# Editing a helical minibinder against a DUF2591 protein

The target was a DUF2591 domain-containing protein from Burkholderiaceae: MDAMSLKGAQLDYWVACAERQNGHAESDAIPTPPPAFSSDRALADAIIDREGIVVVLAVDAEFGNQYIAGAGPANAYGFPNASDGLWMGDGRLEAAMRCYVDRTFTPQRATD

The starting design was a 70-residue minibinder: MSSLRSTMKRMIIILRLIKRKAREKRNEEAVTIVEPLLEKLKEAYNKDYSDEEAREIVREVEKVVIELLQ

Computed backbone of the complex, before any changes:
């Protein structure tokens, strides 16, 4: 699973799986459709705040606005920590949720 | 767009942001580190570099980004 390829409902599904894996889900069943983590600000912000995810906006004249997410706390530049990787998205919630999914399943997937 | 080109695009965006923030913080050392890498990466992104050449540049950039953002 490549978190950078996830978007929309597919991303939402894997976020729900991560919530279950990390003990934040009320049941083992994943709703159909999954909660809209990548588009519902209240749902995403709860995860972002809880997990200490840092998101910054990169305004780029050539490629447009891109959000970059990673682990906190922010460094001296205000950037997320890059040691575990950086995730990108067209939206803040998308970038943050990709970060959360990858952090949860790489290399500690439930099958381990 | 190929996975390699997508990675190069992401690294260009990241390096530009690092450079801007380093300038805001008056960290000329970081700017001096980033500028030549950004030029190498942009050249590889825009020209007919072999995949091997481009991957070497990407690896160099990734290592430096990790060090700068620790």
């Amino acid at each position: 699973m490549d978190a950078m390829s996830l978007k929309g409902a597919q991303l939402d599904y894997w976020v729900a799986c991560a919530e279950r894996q990390n003990g934040h889900a009320e049941s083992d069943a994943i709703p159909t459709p999954p909660p809209a983590f990548s588009s519902d600000r209240a749902l995403a912000d709860a995860i972002i705040d809880r997990e200490g995810i840092v998101v910054v906006l990169a305004v780029d004249a050539e490629f447009g606005n891109q959000y970059i997410a990673g682990a906190g706390p922010a460094n001296a530049y205000g950037f997320p920590n890059a040691s575990d990787g950086l995730w990108m998205g067209d939206g803040r919630l998308e970038a943050a949720m990709r970060c959360y999914v990858d952090r949860t399943f790489t290399p500690q997937r439930a099958t381990d | 767009m190929s996975s390699l080109r997508s990675t190069m695009k992401r690294m260009i965006i990241i390096l530009r942001l690092i450079k801007r923030k380093a300038r805001e913080k008056r960290n000329e050392e970081a700017v001096t580190i980033v500028e030549p890498l950004l030029e190498k990466l942009k050249e590889a992104y825009n020209k007919d570099y072999s995949d091997e050449e481009a991957r070497e540049i990407v690896r160099e950039v990734e290592k430096v980004v990790i060090e700068l953002l620790q």

The target site consisted mostly of loops and strands. Binder helix 1 lay across it, with Lys9, Ile12 and Ile13 against target Phe63, Ile14 against target Leu86 and Met88, and Leu17, Ile18 and Lys21 against target Phe79. Binder Arg16 formed salt bridges with target Asp60 and Glu62, while the binder's tail reached target Asn75 and Ala82.

All structures and binding outcomes here were computed, not measured. Each mutant was made from, and compared with, the working design, meaning the best so far. Residues belong to the binder unless marked as the target's.

## Helix 1 and the tail

With R20F and L69I, predicted binding was weaker. Arg20 in helix 1 had only grazed the target, whereas Leu69 in the tail had rested on target Phe79 and Ala82. Isoleucine's branching may have fitted poorly there, but no reliable pose emerged to show why.

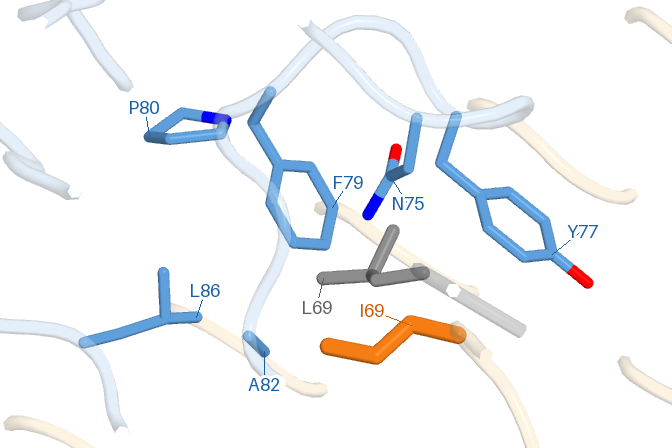
L69I, with the old side chain gray, the new one orange, and target residues including Phe79 and Ala82 blue. Throughout, dashed lines are the polar contacts of just the one model drawn; the text goes by what most predictions agree on, which may be fewer bonds.

I66V and L68I, both in helix 3, were predicted to be beneficial and entered the working design. Val66 settled against target Ala82, which Ile66 had merely brushed, while position 68 lost its faint contacts. The shorter valine may have allowed a closer approach.

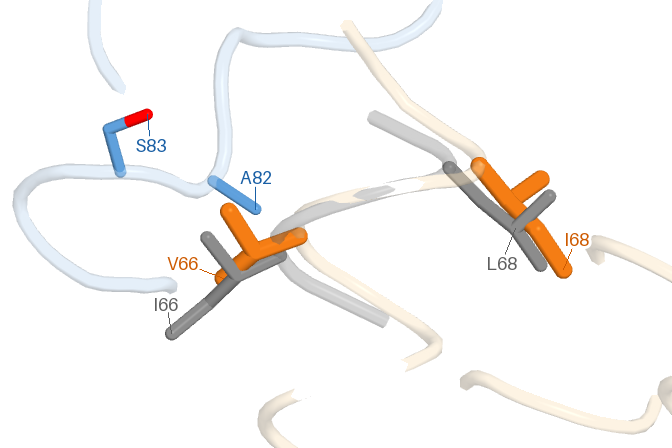
I66V and L68I near target Ala82 and Ser83.

## Around target Met88

R10E with Y45W was predicted to be neutral and was not kept. In helix 1, Glu10 retained arginine's contact with target Met88 but not Met4. In helix 2, Trp45 met target Phe63 as tyrosine had, suggesting that either ring could serve.

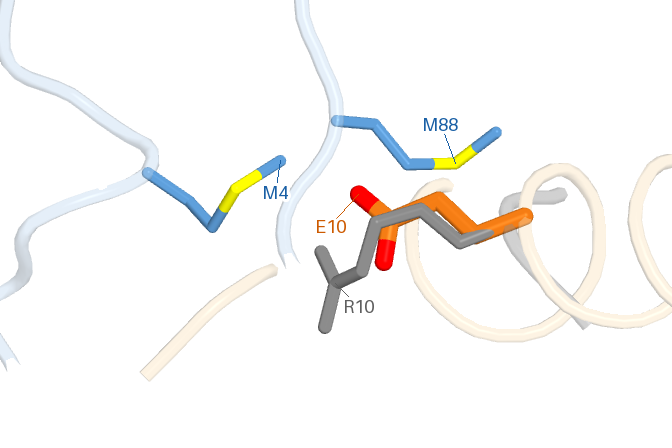
R10E beside target Met4 and Met88.

R10W, R16H and K21N made predicted binding far weaker, and the mutant could not be placed with confidence. These helix 1 edits replaced side chains touching target Met88, Asp60, Glu62 and Tyr77. Histidine, short and mostly uncharged, probably could not sustain Arg16's salt bridges.

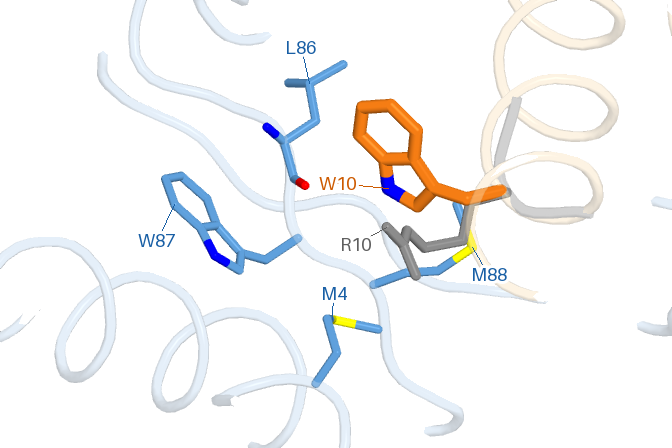
R10W near target Met4 and Met88, overlaid on the earlier design's pose.

The pair R10Y and K25P was predicted to be deleterious. Arg10 had leaned on target Met4 and Met88, and Lys25 on target Tyr77. Proline lacks a backbone amide hydrogen and may have distorted helix 1, although the pose was too uncertain to tell.

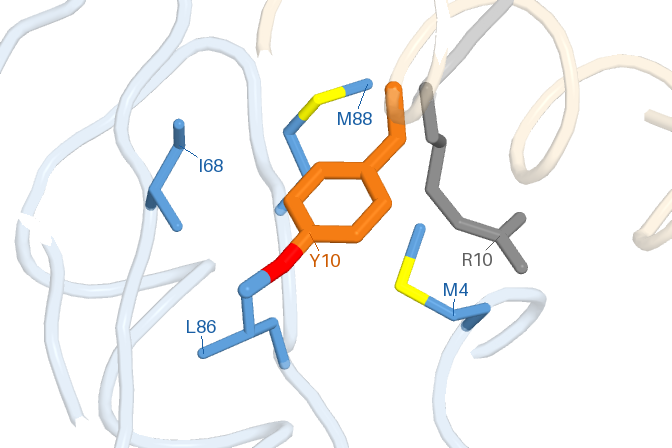
R10Y near target Met4, Leu86 and Met88.

## Along target Tyr77 and Phe79

Predicted binding was stronger with R20K and N27D, and both were carried forward. Lys20 gave up arginine's hydrogen bond to the backbone of target Val59. In the loop after helix 1, Asp27 preserved the hydrogen bond to target Tyr77, where a carboxylate may be a better acceptor than an amide.

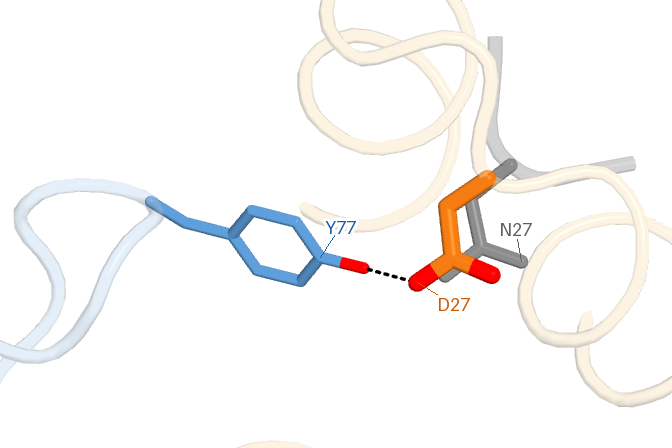
N27D beside target Tyr77.

L17R with V65A was predicted to be strongly deleterious, leaving no dependable pose. Leu17 had occupied a nonpolar patch of target Val56, Ala58 and Phe79, where burying a charge would probably be costly. Val65 in helix 3 had only skimmed target Ala82 and Leu86.

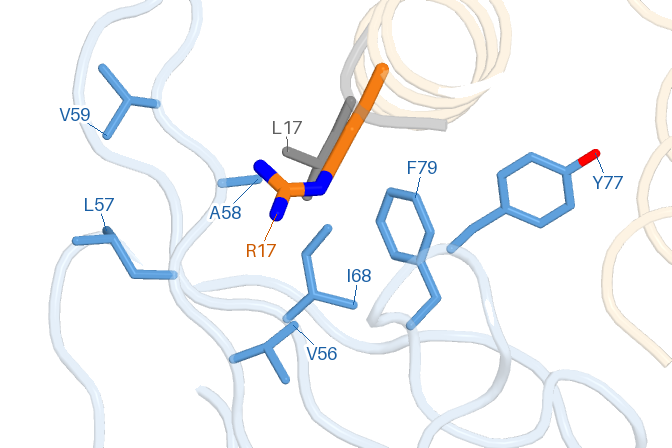
L17R among target Val56, Ala58 and Phe79.

For K9E, I18L and V65E, predicted binding was much weaker. The original residues had touched target Phe63, Phe79 and, lightly, Ala82 and Leu86. Two new carboxylates may have suited these nonpolar neighbours badly, but the mutant's placement was unresolved.

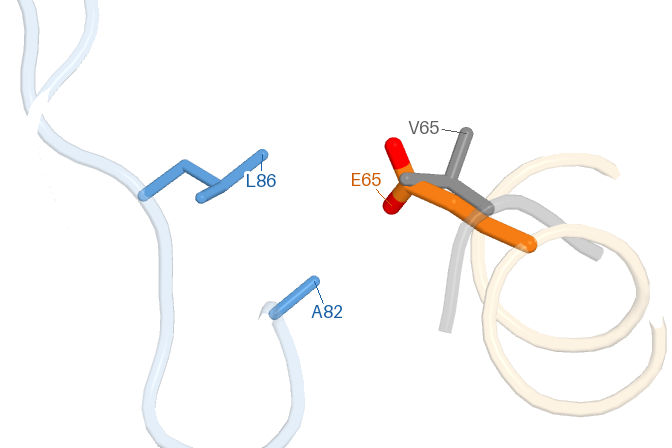
V65E near target Ala82 and Leu86, overlaid on the earlier design's pose.

D27N and I68F weakened predicted binding. Asn27 still hydrogen-bonded to target Tyr77, Phe68 scarcely reached target Asn75, and Leu69 gained a backbone hydrogen bond with target Ala82. These contacts did not explain the loss, though it was consistent with a preference for Asp27.

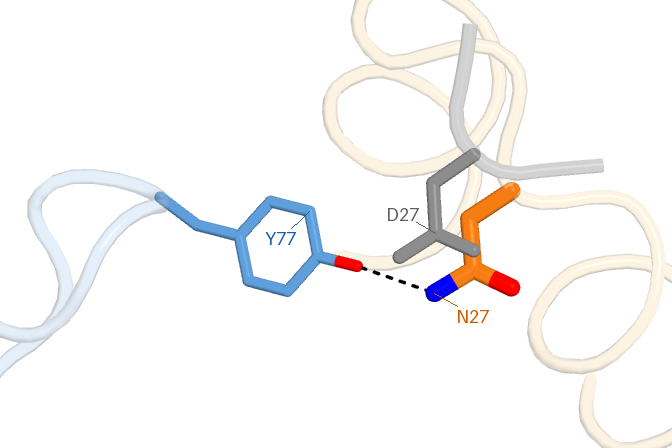
D27N beside target Tyr77.

K21A together with V65I was predicted to be beneficial, and this mutant became the working design. Ala21 still met target Tyr77 and Phe79, so lysine's length and charge seemed unnecessary. Ile65 remained peripheral. Leu69 gained a backbone hydrogen bond with target Ala82, while Leu17 lost target Val56 and Ile18 lost target Phe79, leaving no clear cause.

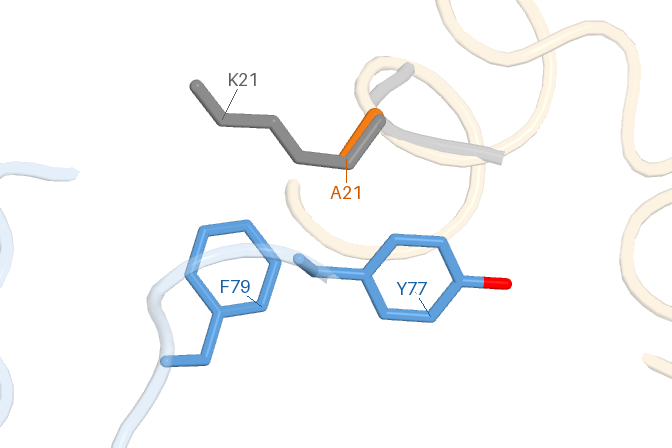
K21A beside target Tyr77 and Phe79.

## The rim near target Ser83

A30T, V61T and Q70S gave stronger predicted binding and were all retained. Terminal Ser70 hydrogen-bonded to target Ser83, whereas glutamine had only brushed target Asn75 and Asn81. Thr30 in helix 2 stayed marginal, Thr61 in helix 3 made no lasting contact, and Ile14 lost target Met88. The new bond was a plausible contributor, though Q70S was never tested alone.

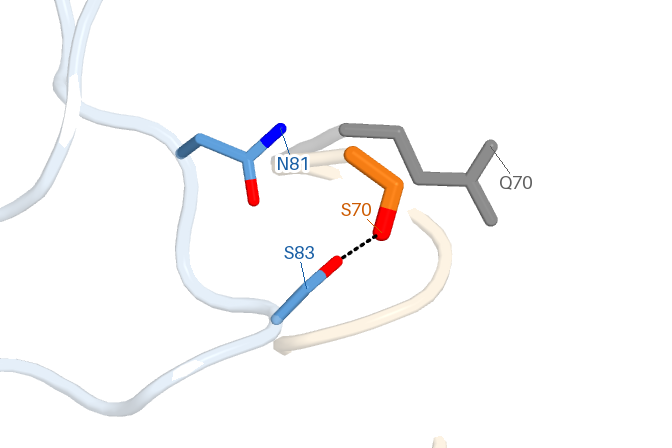
Q70S near target Asn81 and Ser83.

## The middle of helix 1

S2E plus L17A left predicted binding about the same, so neither was adopted. Early in helix 1, the Glu2 backbone hydrogen-bonded to target Asp2. Ala17 lost target Ala58 and Ala21 lost target Phe79, but Ile14 gained target Ile68 and Met88, and Ile18 regained target Phe79. Gains and losses may have cancelled.

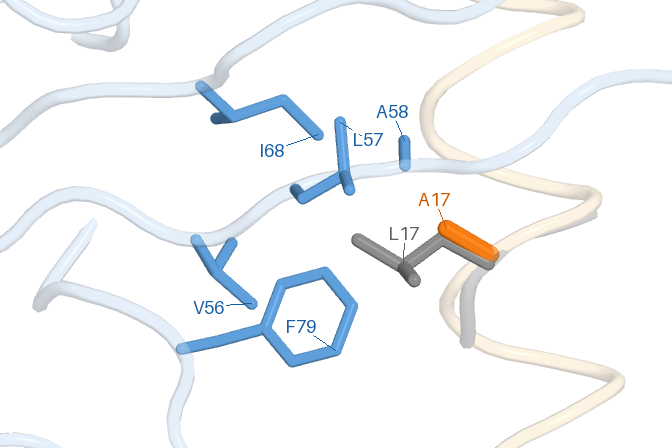
L17A near target Ala58, Ile68 and Phe79.

L17I and A21N were predicted to be highly deleterious. Ile17 kept leucine's partners, while Asn21 left target Phe79 and hydrogen-bonded to the backbone of target Tyr77. Other bonds formed nearby, but Val66's packing and Leu69's backbone bond with target Ala82 disappeared. The new polar contacts apparently did not compensate.

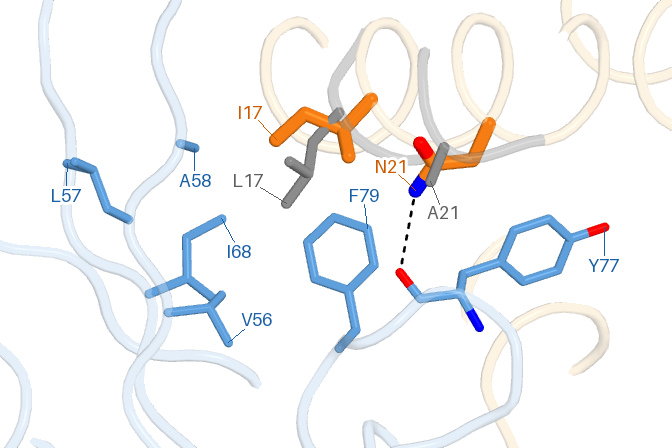
L17I and A21N near target Ala58, Tyr77 and Phe79.

## Around target Asp60, Glu62 and Phe63

The mutant carrying K9R, R16L and A22W had far weaker predicted binding and no trustworthy pose. Leucine could not reproduce Arg16's pairing with target Asp60 and Glu62, a likely cost. Bulky Trp22, further along helix 1, may also have crowded target Tyr77.

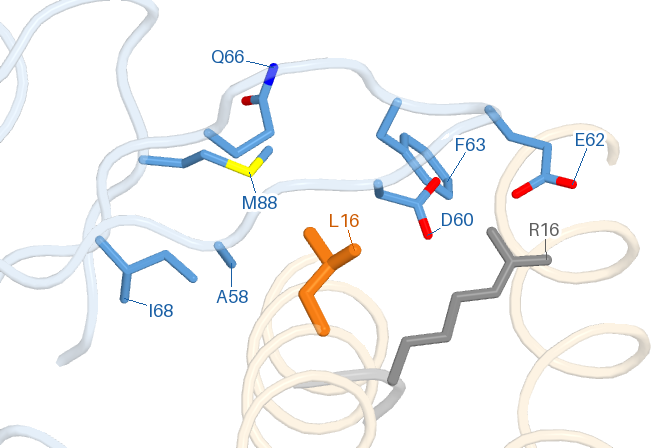
R16L near target Asp60, Glu62 and Phe63.

R16H with A22L was predicted to be strongly deleterious. His16 hydrogen-bonded to target Asp60, but the salt bridges were gone, and Lys9 and Ile12 came off target Phe63. Leu22 took over from Ala21 against target Tyr77. A hydrogen bond seemed a poor substitute for charge pairing.

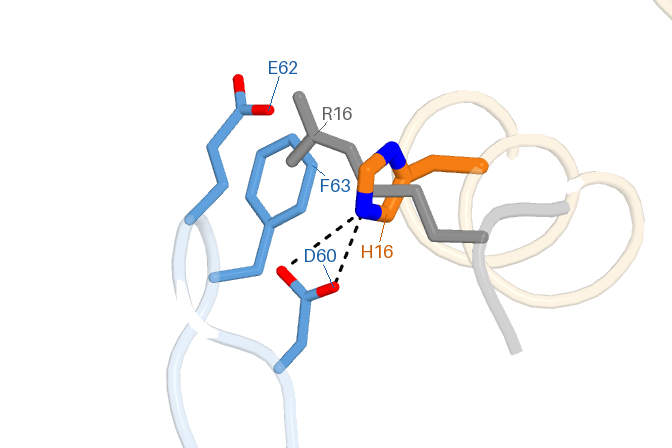
R16H beside target Asp60, Glu62 and Phe63.

## Across the nonpolar face

After I13V and I65R, predicted binding was much weaker. Val13 retained target Phe63, Gln66 and Met88, and Arg65 stayed at the edge. However, Val66 left target Ala82, and the tail lost its hydrogen bonds to target Ala82 and Ser83. The long, charged arginine may have unsettled this end of the binder.

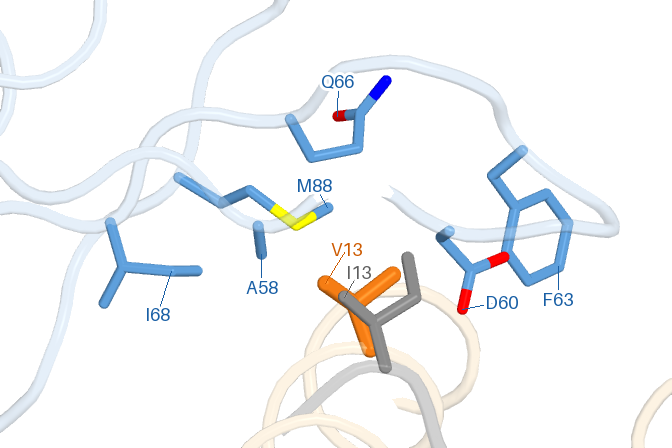
I13V among target Phe63, Gln66 and Met88.

Combining L17A with A21K was predicted to be neutral, and the working design stood. Lys21 kept alanine's contacts with target Tyr77 and Phe79. Ala17 again lost target Ala58, perhaps offset by Ile14 reaching target Met88 and Ile18 reaching target Phe79.

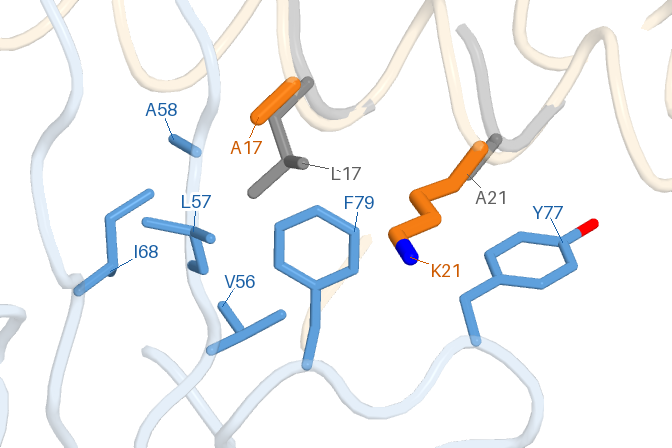
L17A and A21K near target Ala58, Tyr77 and Phe79.

R10I, I12L and R16F greatly weakened predicted binding. Ile10 lay on target Leu86 and Met88, and Leu12 kept target Phe63, but Ile13 lost target Met88. Phe16 only grazed target Val59 and Asp60, again suggesting that the lost salt bridges mattered.

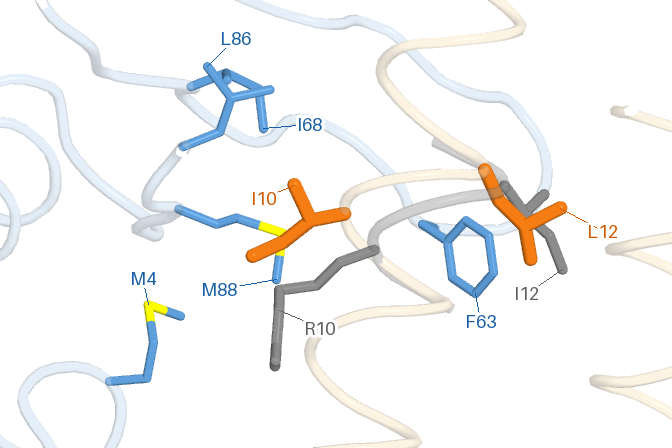
R10I and I12L near target Phe63, Leu86 and Met88.

L17A with L37T strengthened predicted binding, and both edits were kept. Here Ala17 held both target Ala58 and Phe79. Ile14 gained target Ile68 and Met88, and Ile18 replaced Ala21 against target Phe79. Position 37 in helix 2 had no persistent target contact before or after. Since the other L17A mutants were neutral, Thr37 may have helped indirectly, through packing between the helices.

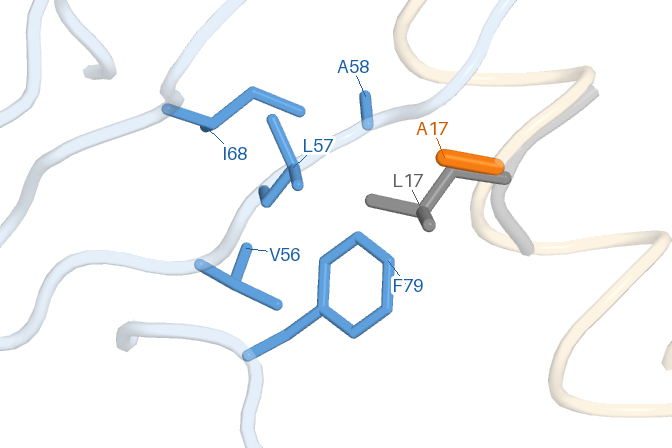
L17A among target Ala58, Ile68 and Phe79.

## The whole interface

That mutant was the best design overall, with a confidently modelled interface and far stronger predicted binding than the start. It carried L17A, R20K, K21A, N27D, A30T, L37T, V61T, V65I, I66V, L68I and Q70S.

Its sequence was: MSSLRSTMKRMIIILRAIKKAAREKRDEETVTIVEPTLEKLKEAYNKDYSDEEAREIVRETEKVIVEILS

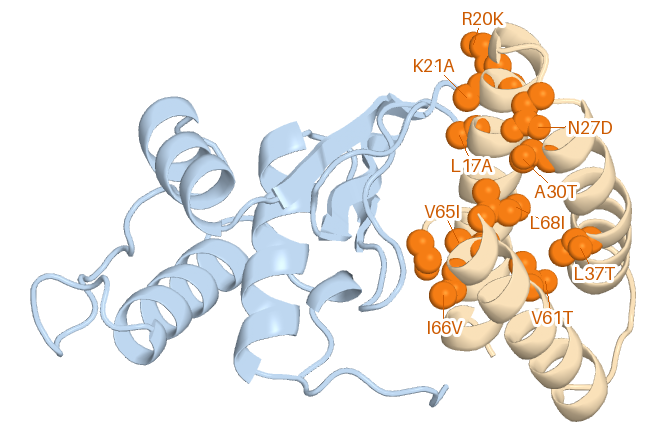
The final complex, with the target pale blue, the binder pale orange, and side chains differing from the start as orange spheres.

Because edits always came in groups, preferences at single positions remained inferences. The predictions favored a largely nonpolar face on helix 1: Ile12 and Ile13 against target Phe63, flanked by Lys9 and aromatic Tyr45, with Ile14 against target Leu86 and Met88 and Ile18 against target Phe79. Small alanines sufficed at positions 17 and 21. At the edges, they favored an acceptor such as Asp27 for target Tyr77, compact Val66 and nonpolar Leu69 for target Ala82, and small, polar Ser70 for target Ser83.

Most consistently, they favored long, positively charged Arg16 opposite target Asp60 and Glu62, since every mutant replacing it had far weaker predicted binding. They also argued against arginine or isoleucine at 17, asparagine at 21, proline at 25, charge at 65, and edits that loosened the tail from target Ala82.